# A nanobody against the transcriptional repressor SdpR

The surface that this nanobody covered on the bacterial repressor SdpR comprised two helical stretches and an adjoining loop, mixing hydrophobic side chains with a few charged ones. Every structure and binding effect described here came from computation, not measurement.

Target sequence: MDESTLMRIAKAIADPTRFAILKAIASREEISCGQLAELFPIAQATVSHHLNVLMNAGLVEMRKQGQHHYFRLQRKAVRLFGEWLLRSLAAEAPDTQATSAHVSRENIPSEGG

Starting nanobody: DVQLQESGGGSVQAGGSLTLSCTASGLTLFVILMGWYRQAPGKERELIATITAKGSADYKDSVQGRFIITRDNTGDNTKSTVTLQMNRLKPEDTAVYYCNTYDILLSRNTWGQGTRVTVSS

The two are predicted to dock like this:
């Protein structure tokens, strides 16, 4: 998964309404556009807009059956994004020895007790 | 924050009817479901009916055809009244009935205090 795709996912989930829609999709194996539009007190066109953003980000897949559209969460994409986020931001801080070589003054405790 | 108030519980003979009401305030567009649970003595709380913001209802098989859930929202959807019409009541419907909301964004359930329904044979 490349960086541009990861950034599209981040942008796609940053909207509270869109994230709520994504959670509703995640709570089921599949959900139709009509079922999804029934859950929220917002227009179906607004739901459809959010679904397009989620699909363009690779978070949601649509399956067409007749006149009905069914939506499913792309769980692998969610897992890969989560793993990337943890590696990028939640890894342990760099070794203090490497940092100390750059800022050696800061290795002295300020005030002892 | 969501606040719920139930009313309408009481005692009734088998075959009778009762109507429960739940007034809700503090709703957001993320409260995607409201509904009723019940808890009989010695049993776990069970879901019996749900209703979406747009009025689509779903029922547990044991109450299907006897119970009718309806929902009346304010125009800005911050307040709602949910009603459970219970017909052809049976002794097995005896329970404390709880109004419930589910906020999908927060993954949060909110519960009322409960209203007791007793069905005598």

Numbering runs sequentially along each chain, without an antibody scheme. Every swap was made in the binder, and each mutant was built on and compared with the incumbent, the best design up to that point.

## The helices and the adjoining loop

The first mutant paired p.Leu105Tyr with p.Leu106Ile in CDR3, and predicted binding worsened. Tyr105 kept the backbone hydrogen bond to target Lys23 and added packing on target Pro16 and Phe19, while position 106 lost only a glancing contact. The contacts did not explain the decline.

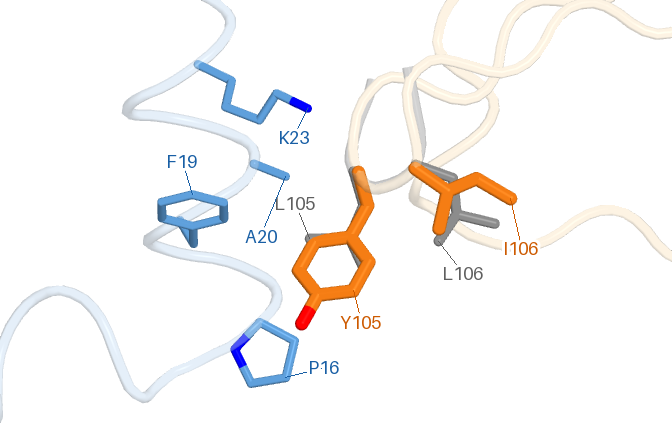
p.Leu105Tyr and p.Leu106Ile near target Pro16, Phe19 and Lys23, with old side chains gray, new ones orange and target residues blue. These views use one predicted model apiece and draw its polar contacts as dashes; only those that persist from model to model count as bonds in the text.

With p.Phe30Pro in CDR1 and p.Thr52Ile in CDR2, the target was predicted to find a far looser partner. Binder Phe30 had covered target Pro16, Thr17 and Ala20, while Thr52 had hydrogen-bonded to the backbone of target Glu38. The mutant could not be placed reliably, perhaps because it lacked both ring and hydroxyl.

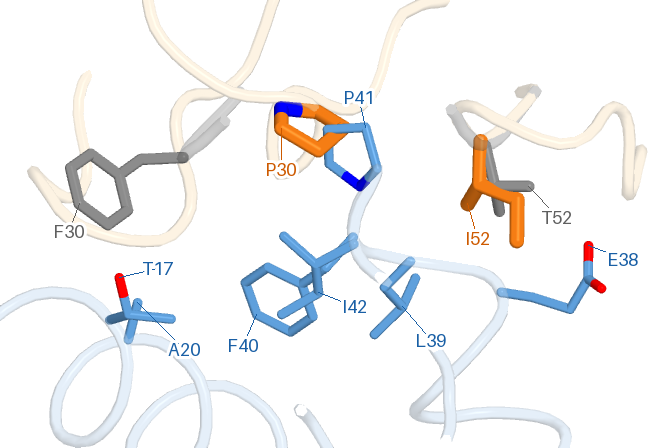
p.Thr52Ile and p.Phe30Pro, laid onto the incumbent's pose near target Thr17, Ala20 and Glu38.

For p.Ser56Lys in CDR2 and p.Ile104Gln in CDR3, the computed call was much weaker binding. Lys56 traded serine's hydrogen bond to target Glu38 for a backbone bond and packing. Gln104 kept isoleucine's contacts, but its polar amide probably suited target Ala20, Ala24 and Phe40 poorly.

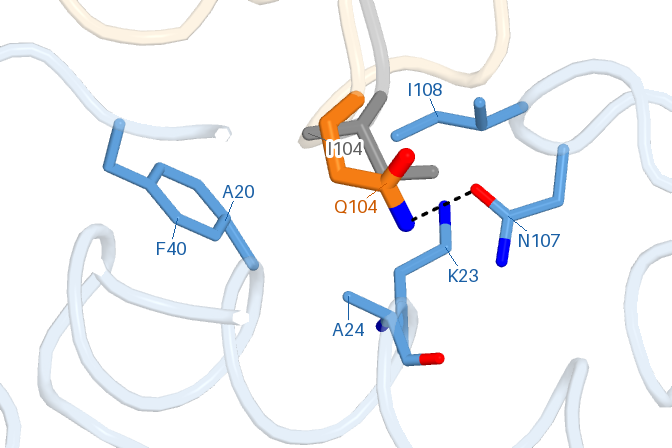
p.Ile104Gln near target Ala20, Lys23, Ala24 and Phe40, with the old binder laid onto the new pose.

Under p.Phe30Tyr, p.Ala53Asn and p.Lys54Tyr, modelled binding was severely impaired. In the incumbent's CDR2, Ala53 had rested on target Pro41, and Lys54 had hydrogen-bonded to the backbone of target Ala37 and Ile42. No trustworthy pose emerged, so the responsible swap remained unknown.

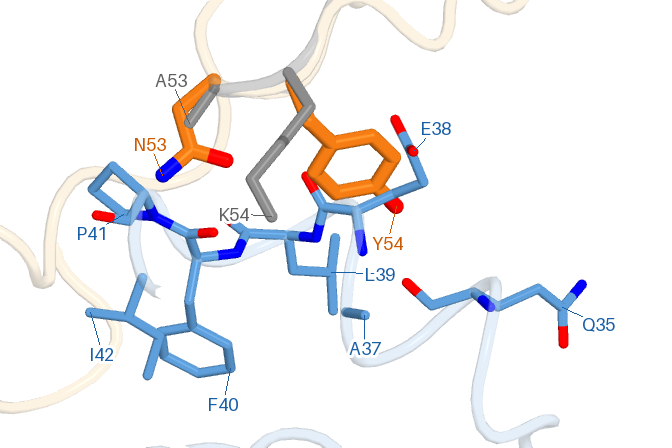
p.Lys54Tyr and p.Ala53Asn, laid onto the incumbent's pose near target Ala37, Pro41 and Ile42.

The CDR1 swaps p.Leu29Ile and p.Phe30Leu came next, and predicted binding fell. Ile29 added target Thr17 to its existing Pro41 contact, but Leu30 reached only Pro16, suggesting that leucine could not span the ring's patch. Binder Ser56 also lost its bond to target Glu38.

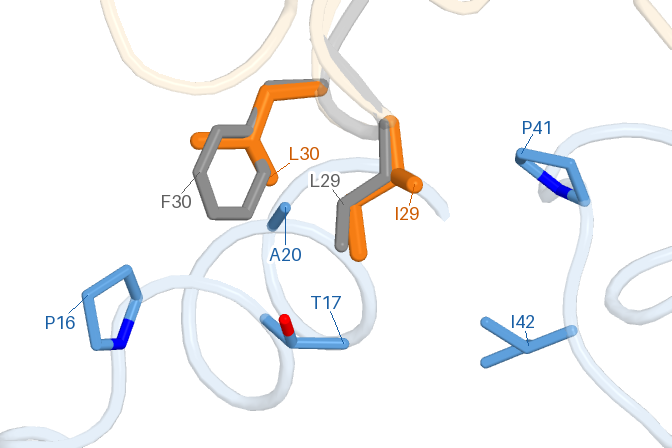
p.Leu29Ile and p.Phe30Leu near target Pro16, Thr17 and Pro41, with the old binder laid onto the new pose.

## Around target Phe40 and Pro41

Carrying p.Leu29Lys, p.Ala53Tyr and the CDR3 swap p.Asn109Asp, the nanobody was predicted to be a tighter partner. Lys29 stayed on target Pro41 and gained a hydrogen bond to Thr17. Tyr53 reached target Phe40 as well as Pro41, both good surfaces for an aromatic ring. Asp109, like the asparagine, made no lasting contact. All three swaps entered the incumbent.

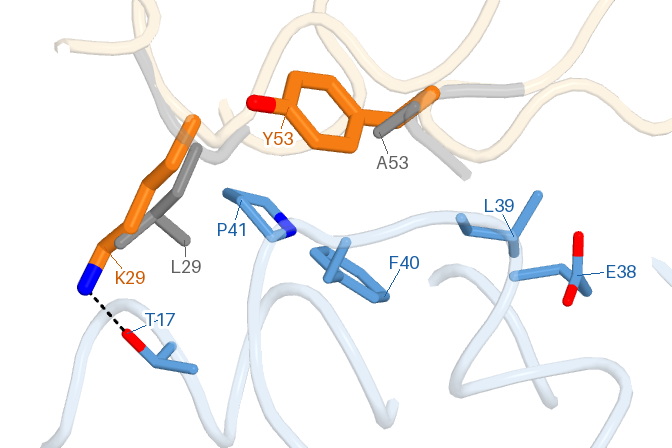
p.Ala53Tyr and p.Leu29Lys near target Thr17, Phe40 and Pro41.

For p.Thr52Asn, p.Lys54Ser and p.Ile104Pro, the prediction was far weaker binding. These swaps altered two CDR2 residues that had hydrogen-bonded to the target backbone and an isoleucine that had lain against target Lys23, Ala24 and Phe40. The resulting pose was too uncertain to interpret.

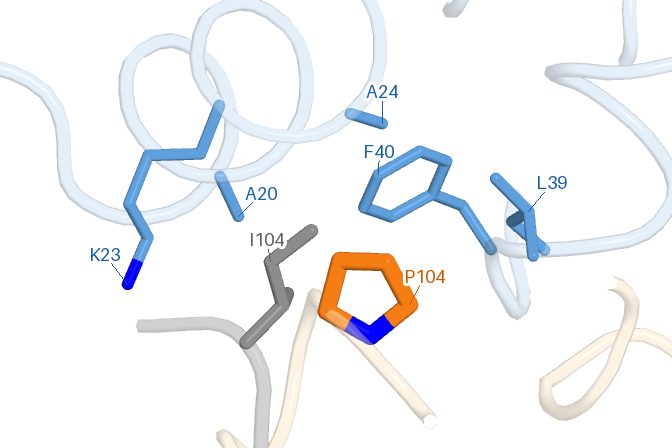
p.Ile104Pro near target Lys23, Ala24 and Phe40.

Under the CDR2 swaps p.Tyr53Ala and p.Asp58Glu, computed binding was impaired. Ala53 kept target Pro41 but lost Phe40. Binder Lys54 shed backbone bonds to target Glu38 and Phe40, and framework Asn77 left Pro41. Position 58 had no stable contact either way, so the missing ring was the likelier cause.

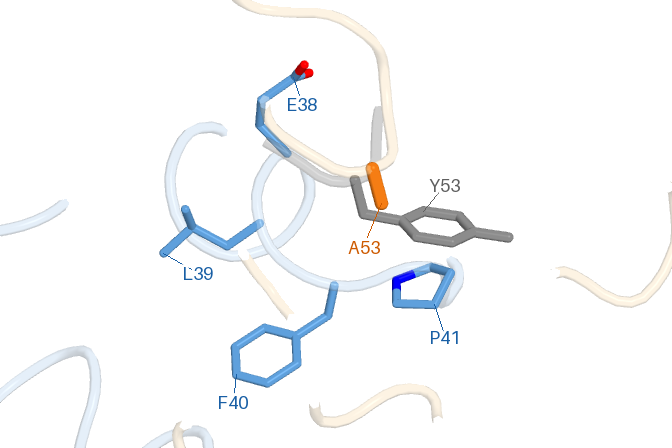
p.Tyr53Ala near target Phe40 and Pro41.

## From target Pro16 across to Glu38

Next came p.Phe30Val, p.Gly55Thr and p.Leu105Met, and predicted binding worsened sharply. Val30 retained only target Ala20, and Thr55 in CDR2 lost glycine's faint contact with target Glu38. Met105 gained target Pro16 and Phe19, but binder Lys29, Tyr53 and Ser56 all lost contacts. Shrinking position 30 may have loosened the wider interface.

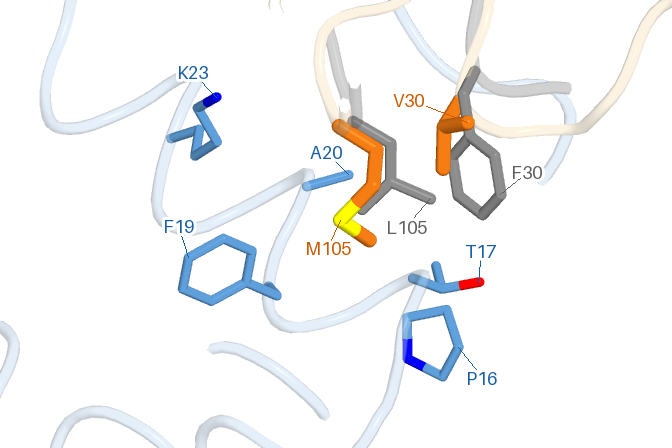
p.Leu105Met and p.Phe30Val near target Pro16, Phe19 and Ala20.

Given p.Thr52Lys and p.Leu106Lys, the target was predicted to find an essentially unchanged partner. Lys52 lost threonine's backbone bond but lay along target Glu38 and Leu39, where its charge may have compensated. Lys106, like leucine, only grazed target Lys23. Binder Ser56 lost its Glu38 bond, which was apparently dispensable here. The incumbent stayed.

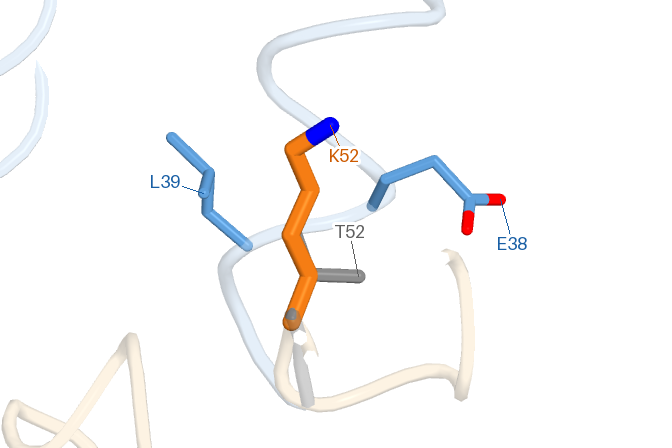
p.Thr52Lys beside target Glu38 and Leu39.

For p.Tyr53Ala with p.Ser56Thr, the computed call was weaker binding. Thr56 preserved serine's hydrogen bond to target Glu38, whereas Ala53 again lost target Phe40, with the same losses at binder Lys54 and Asn77. The repetition strengthened the inference that the tyrosine supported its neighbours' contacts.

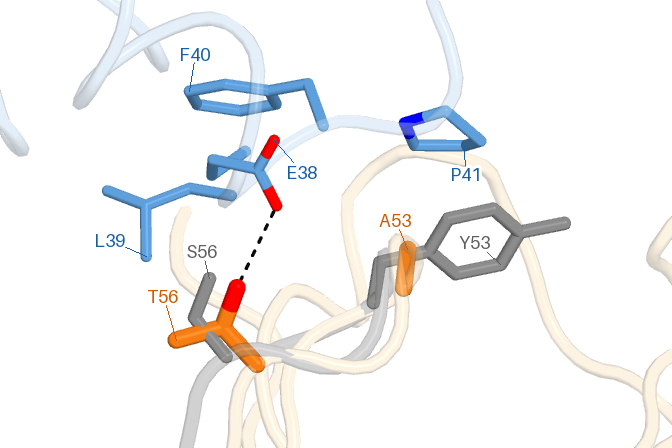
p.Tyr53Ala and p.Ser56Thr near target Glu38, Phe40 and Pro41.

Under p.Phe30Ser and p.Lys54Arg, modelled binding declined. Ser30 merely brushed target Ala20, leaving Pro16 and Thr17. Arg54 reproduced lysine's bonds except that to the target Phe40 backbone. Although neighbouring contacts also shifted, the lost hydrophobic cover seemed the larger change.

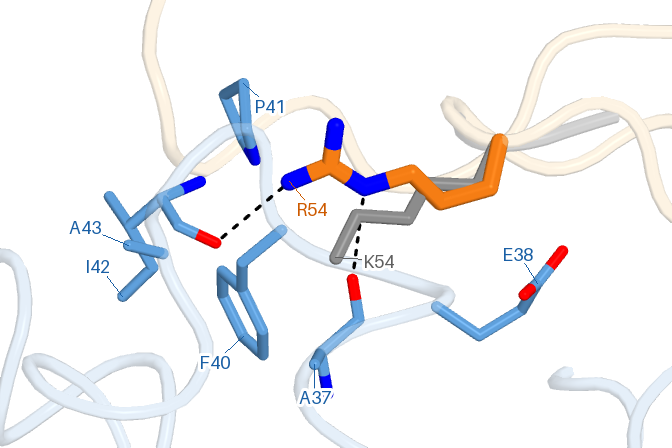
p.Lys54Arg near target Ala37, Glu38 and Ile42, with the old binder laid onto the new pose.

The swaps p.Tyr53Met and p.Lys54His were then tried, and predicted binding worsened. Met53 covered target Phe40 and Pro41 as tyrosine had. His54 contacted only target Glu38, giving up backbone bonds to Ala37, Phe40 and Ile42, plausibly for want of lysine's reach. Binder Thr52 also lost its backbone bond.

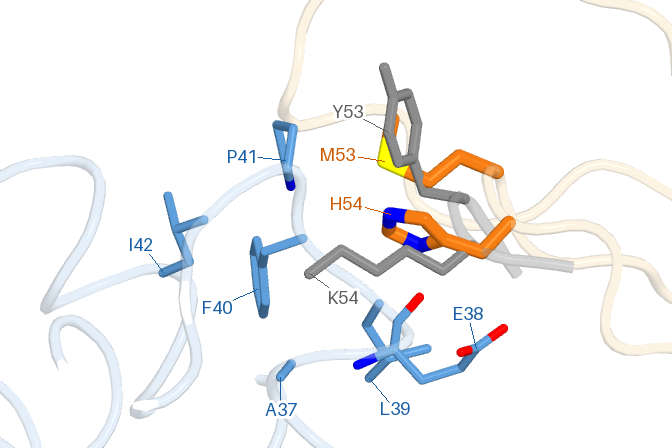
p.Lys54His and p.Tyr53Met near target Ala37, Glu38, Phe40 and Pro41.

## The hydrophobic patches around target Lys23

With p.Ile32Gly in CDR1 and p.Ile104Tyr, the target was predicted to find a tighter partner. Ile32 had packed against target Leu39 and Phe40, whereas glycine only skimmed Leu39. Tyr104 gave up target Lys23 and covered Ala24, Leu39 and Phe40, so removing one side chain may have made room for the other. Binder Thr52 and Tyr53 gained contacts, while Lys29 and Lys54 each lost a hydrogen bond. Both swaps were carried forward.

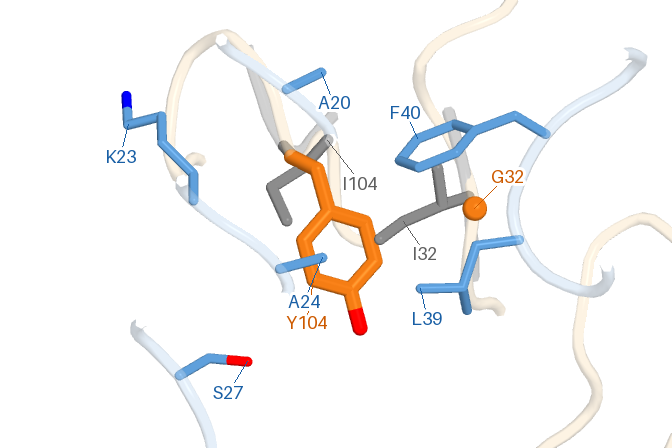
p.Ile104Tyr and p.Ile32Gly near target Ala24, Leu39 and Phe40.

For p.Leu105Phe and p.Leu106Trp, the computed call was stronger binding. Phe105 kept the packing that leucine by then made on target Pro16 and Phe19, along with the backbone bond to Lys23. Trp106 still only grazed target Lys23. An aromatic ring may have fitted better, but the unchanged contacts did not settle this. The mutant became the incumbent.

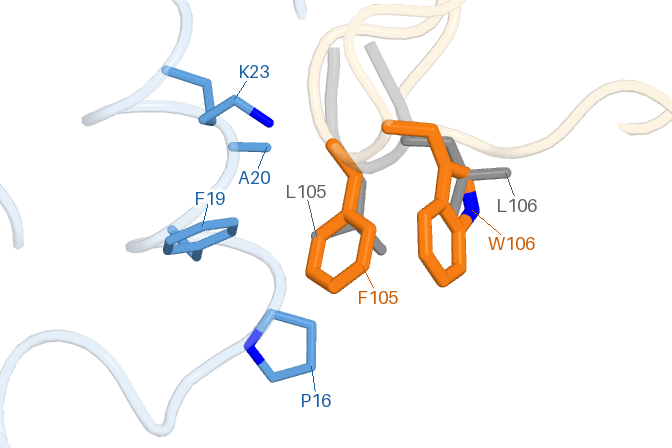
p.Leu105Phe and p.Leu106Trp near target Pro16, Phe19 and Lys23.

## Target Glu38, Leu39 and their surroundings

Under p.Tyr53His and p.Ser56Trp, predicted binding was impaired. His53 retained tyrosine's contacts from target Glu38 to Pro41, though with a smaller, more polar ring. Trp56 still leaned on target Glu38 but lacked serine's hydrogen bond. Either change could have contributed.

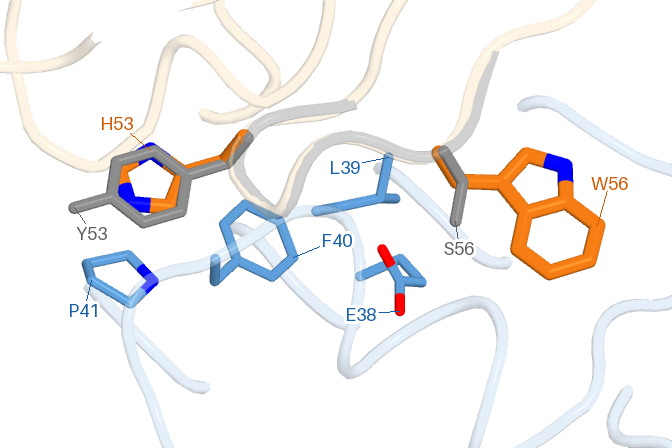
p.Tyr53His and p.Ser56Trp near target Glu38, Leu39, Phe40 and Pro41.

Then came p.Gly32Ile, p.Lys54Met and p.Tyr104Glu, and predicted binding dropped steeply. The mutant had no dependable pose. Restoring bulk at position 32 might not have offset a charge where tyrosine had covered target Leu39 and Phe40, and methionine lacked lysine's hydrogen-bonding amine.

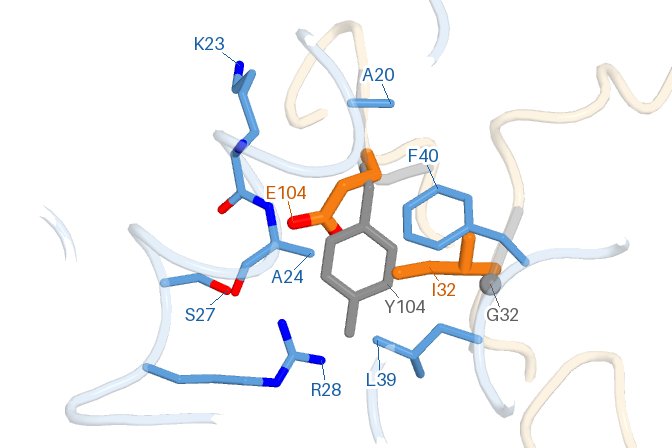
p.Tyr104Glu and p.Gly32Ile near target Ala24, Leu39 and Phe40.

With p.Phe30Met and p.Phe105Tyr, the nanobody was expected to be a much looser partner. Met30 kept target Pro16 and Thr17 but lost Ala20 and Phe40, which the ring had by then also reached. Tyr105 matched phenylalanine's contacts. Position 30 offered the more visible explanation, although Tyr105 had appeared in an earlier decline too.

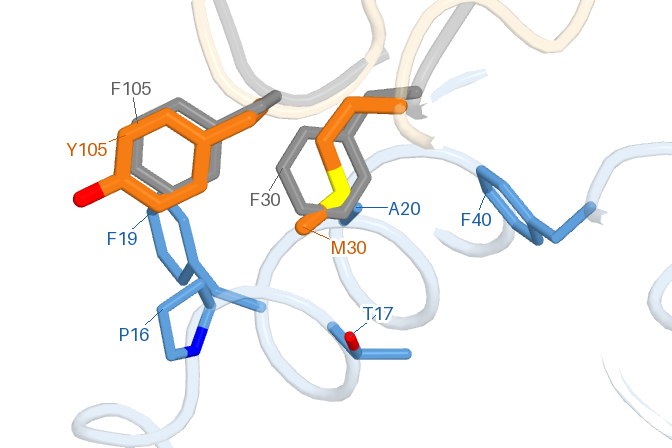
p.Phe105Tyr and p.Phe30Met near target Pro16, Phe19, Ala20 and Phe40.

For p.Thr52Asp and p.Tyr53His, the computed call was far weaker binding. Thr52 had hydrogen-bonded to target Glu38, and Tyr53 had covered Leu39, Phe40 and Pro41. Repulsion between aspartate and that glutamate was plausible, but the pose was too doubtful to confirm it.

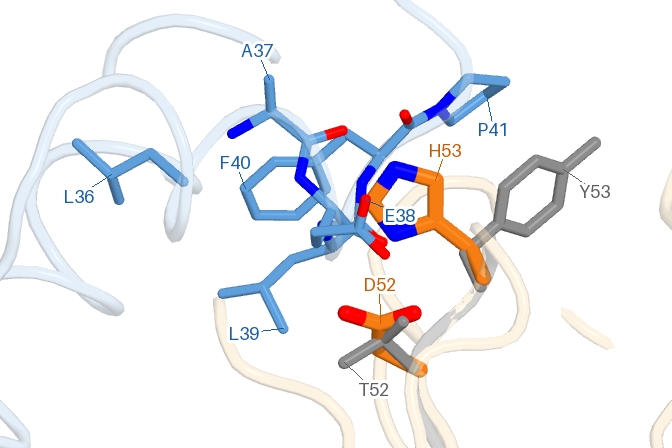
p.Tyr53His and p.Thr52Asp, laid onto the incumbent's pose near target Glu38, Leu39 and Pro41.

## What the target's surface favored

The best design combined p.Leu29Lys, p.Ile32Gly, p.Ala53Tyr, p.Ile104Tyr, p.Leu105Phe, p.Leu106Trp and p.Asn109Asp. It had a confidently modelled interface and far better predicted binding than the starting nanobody.

Final sequence: DVQLQESGGGSVQAGGSLTLSCTASGLTKFVGLMGWYRQAPGKERELIATITYKGSADYKDSVQGRFIITRDNTGDNTKSTVTLQMNRLKPEDTAVYYCNTYDYFWSRDTWGQGTRVTVSS

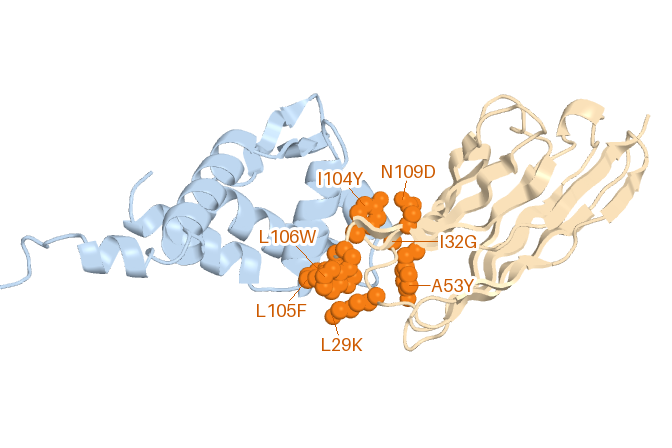
The final complex, with the target pale blue, the binder pale orange and side chains that differ from the start as orange spheres.

The predictions favored aromatic cover for the target's hydrophobic patches. Binder Phe30 spanned target Pro16, Thr17, Ala20 and Phe40, while Tyr53 covered Leu39 to Pro41. Tyr104, paired with Gly32, sat on target Ala24, Leu39 and Phe40, and Phe105 met Pro16 and Phe19.

They also favored hydrogen-bonding partners for the polar edges: the long binder Lys54 at the backbone of target Ala37 and Ile42, the small hydroxyls of Thr52 and Ser56 at target Glu38, and Ser107 at target Lys23.

The predictions argued against replacing binder Phe30 or Lys54, shrinking Tyr53, putting glutamine, glutamate or proline at position 104, or placing an acid at position 52. Because no swap was tested alone, these preferences remained inferences from combinations.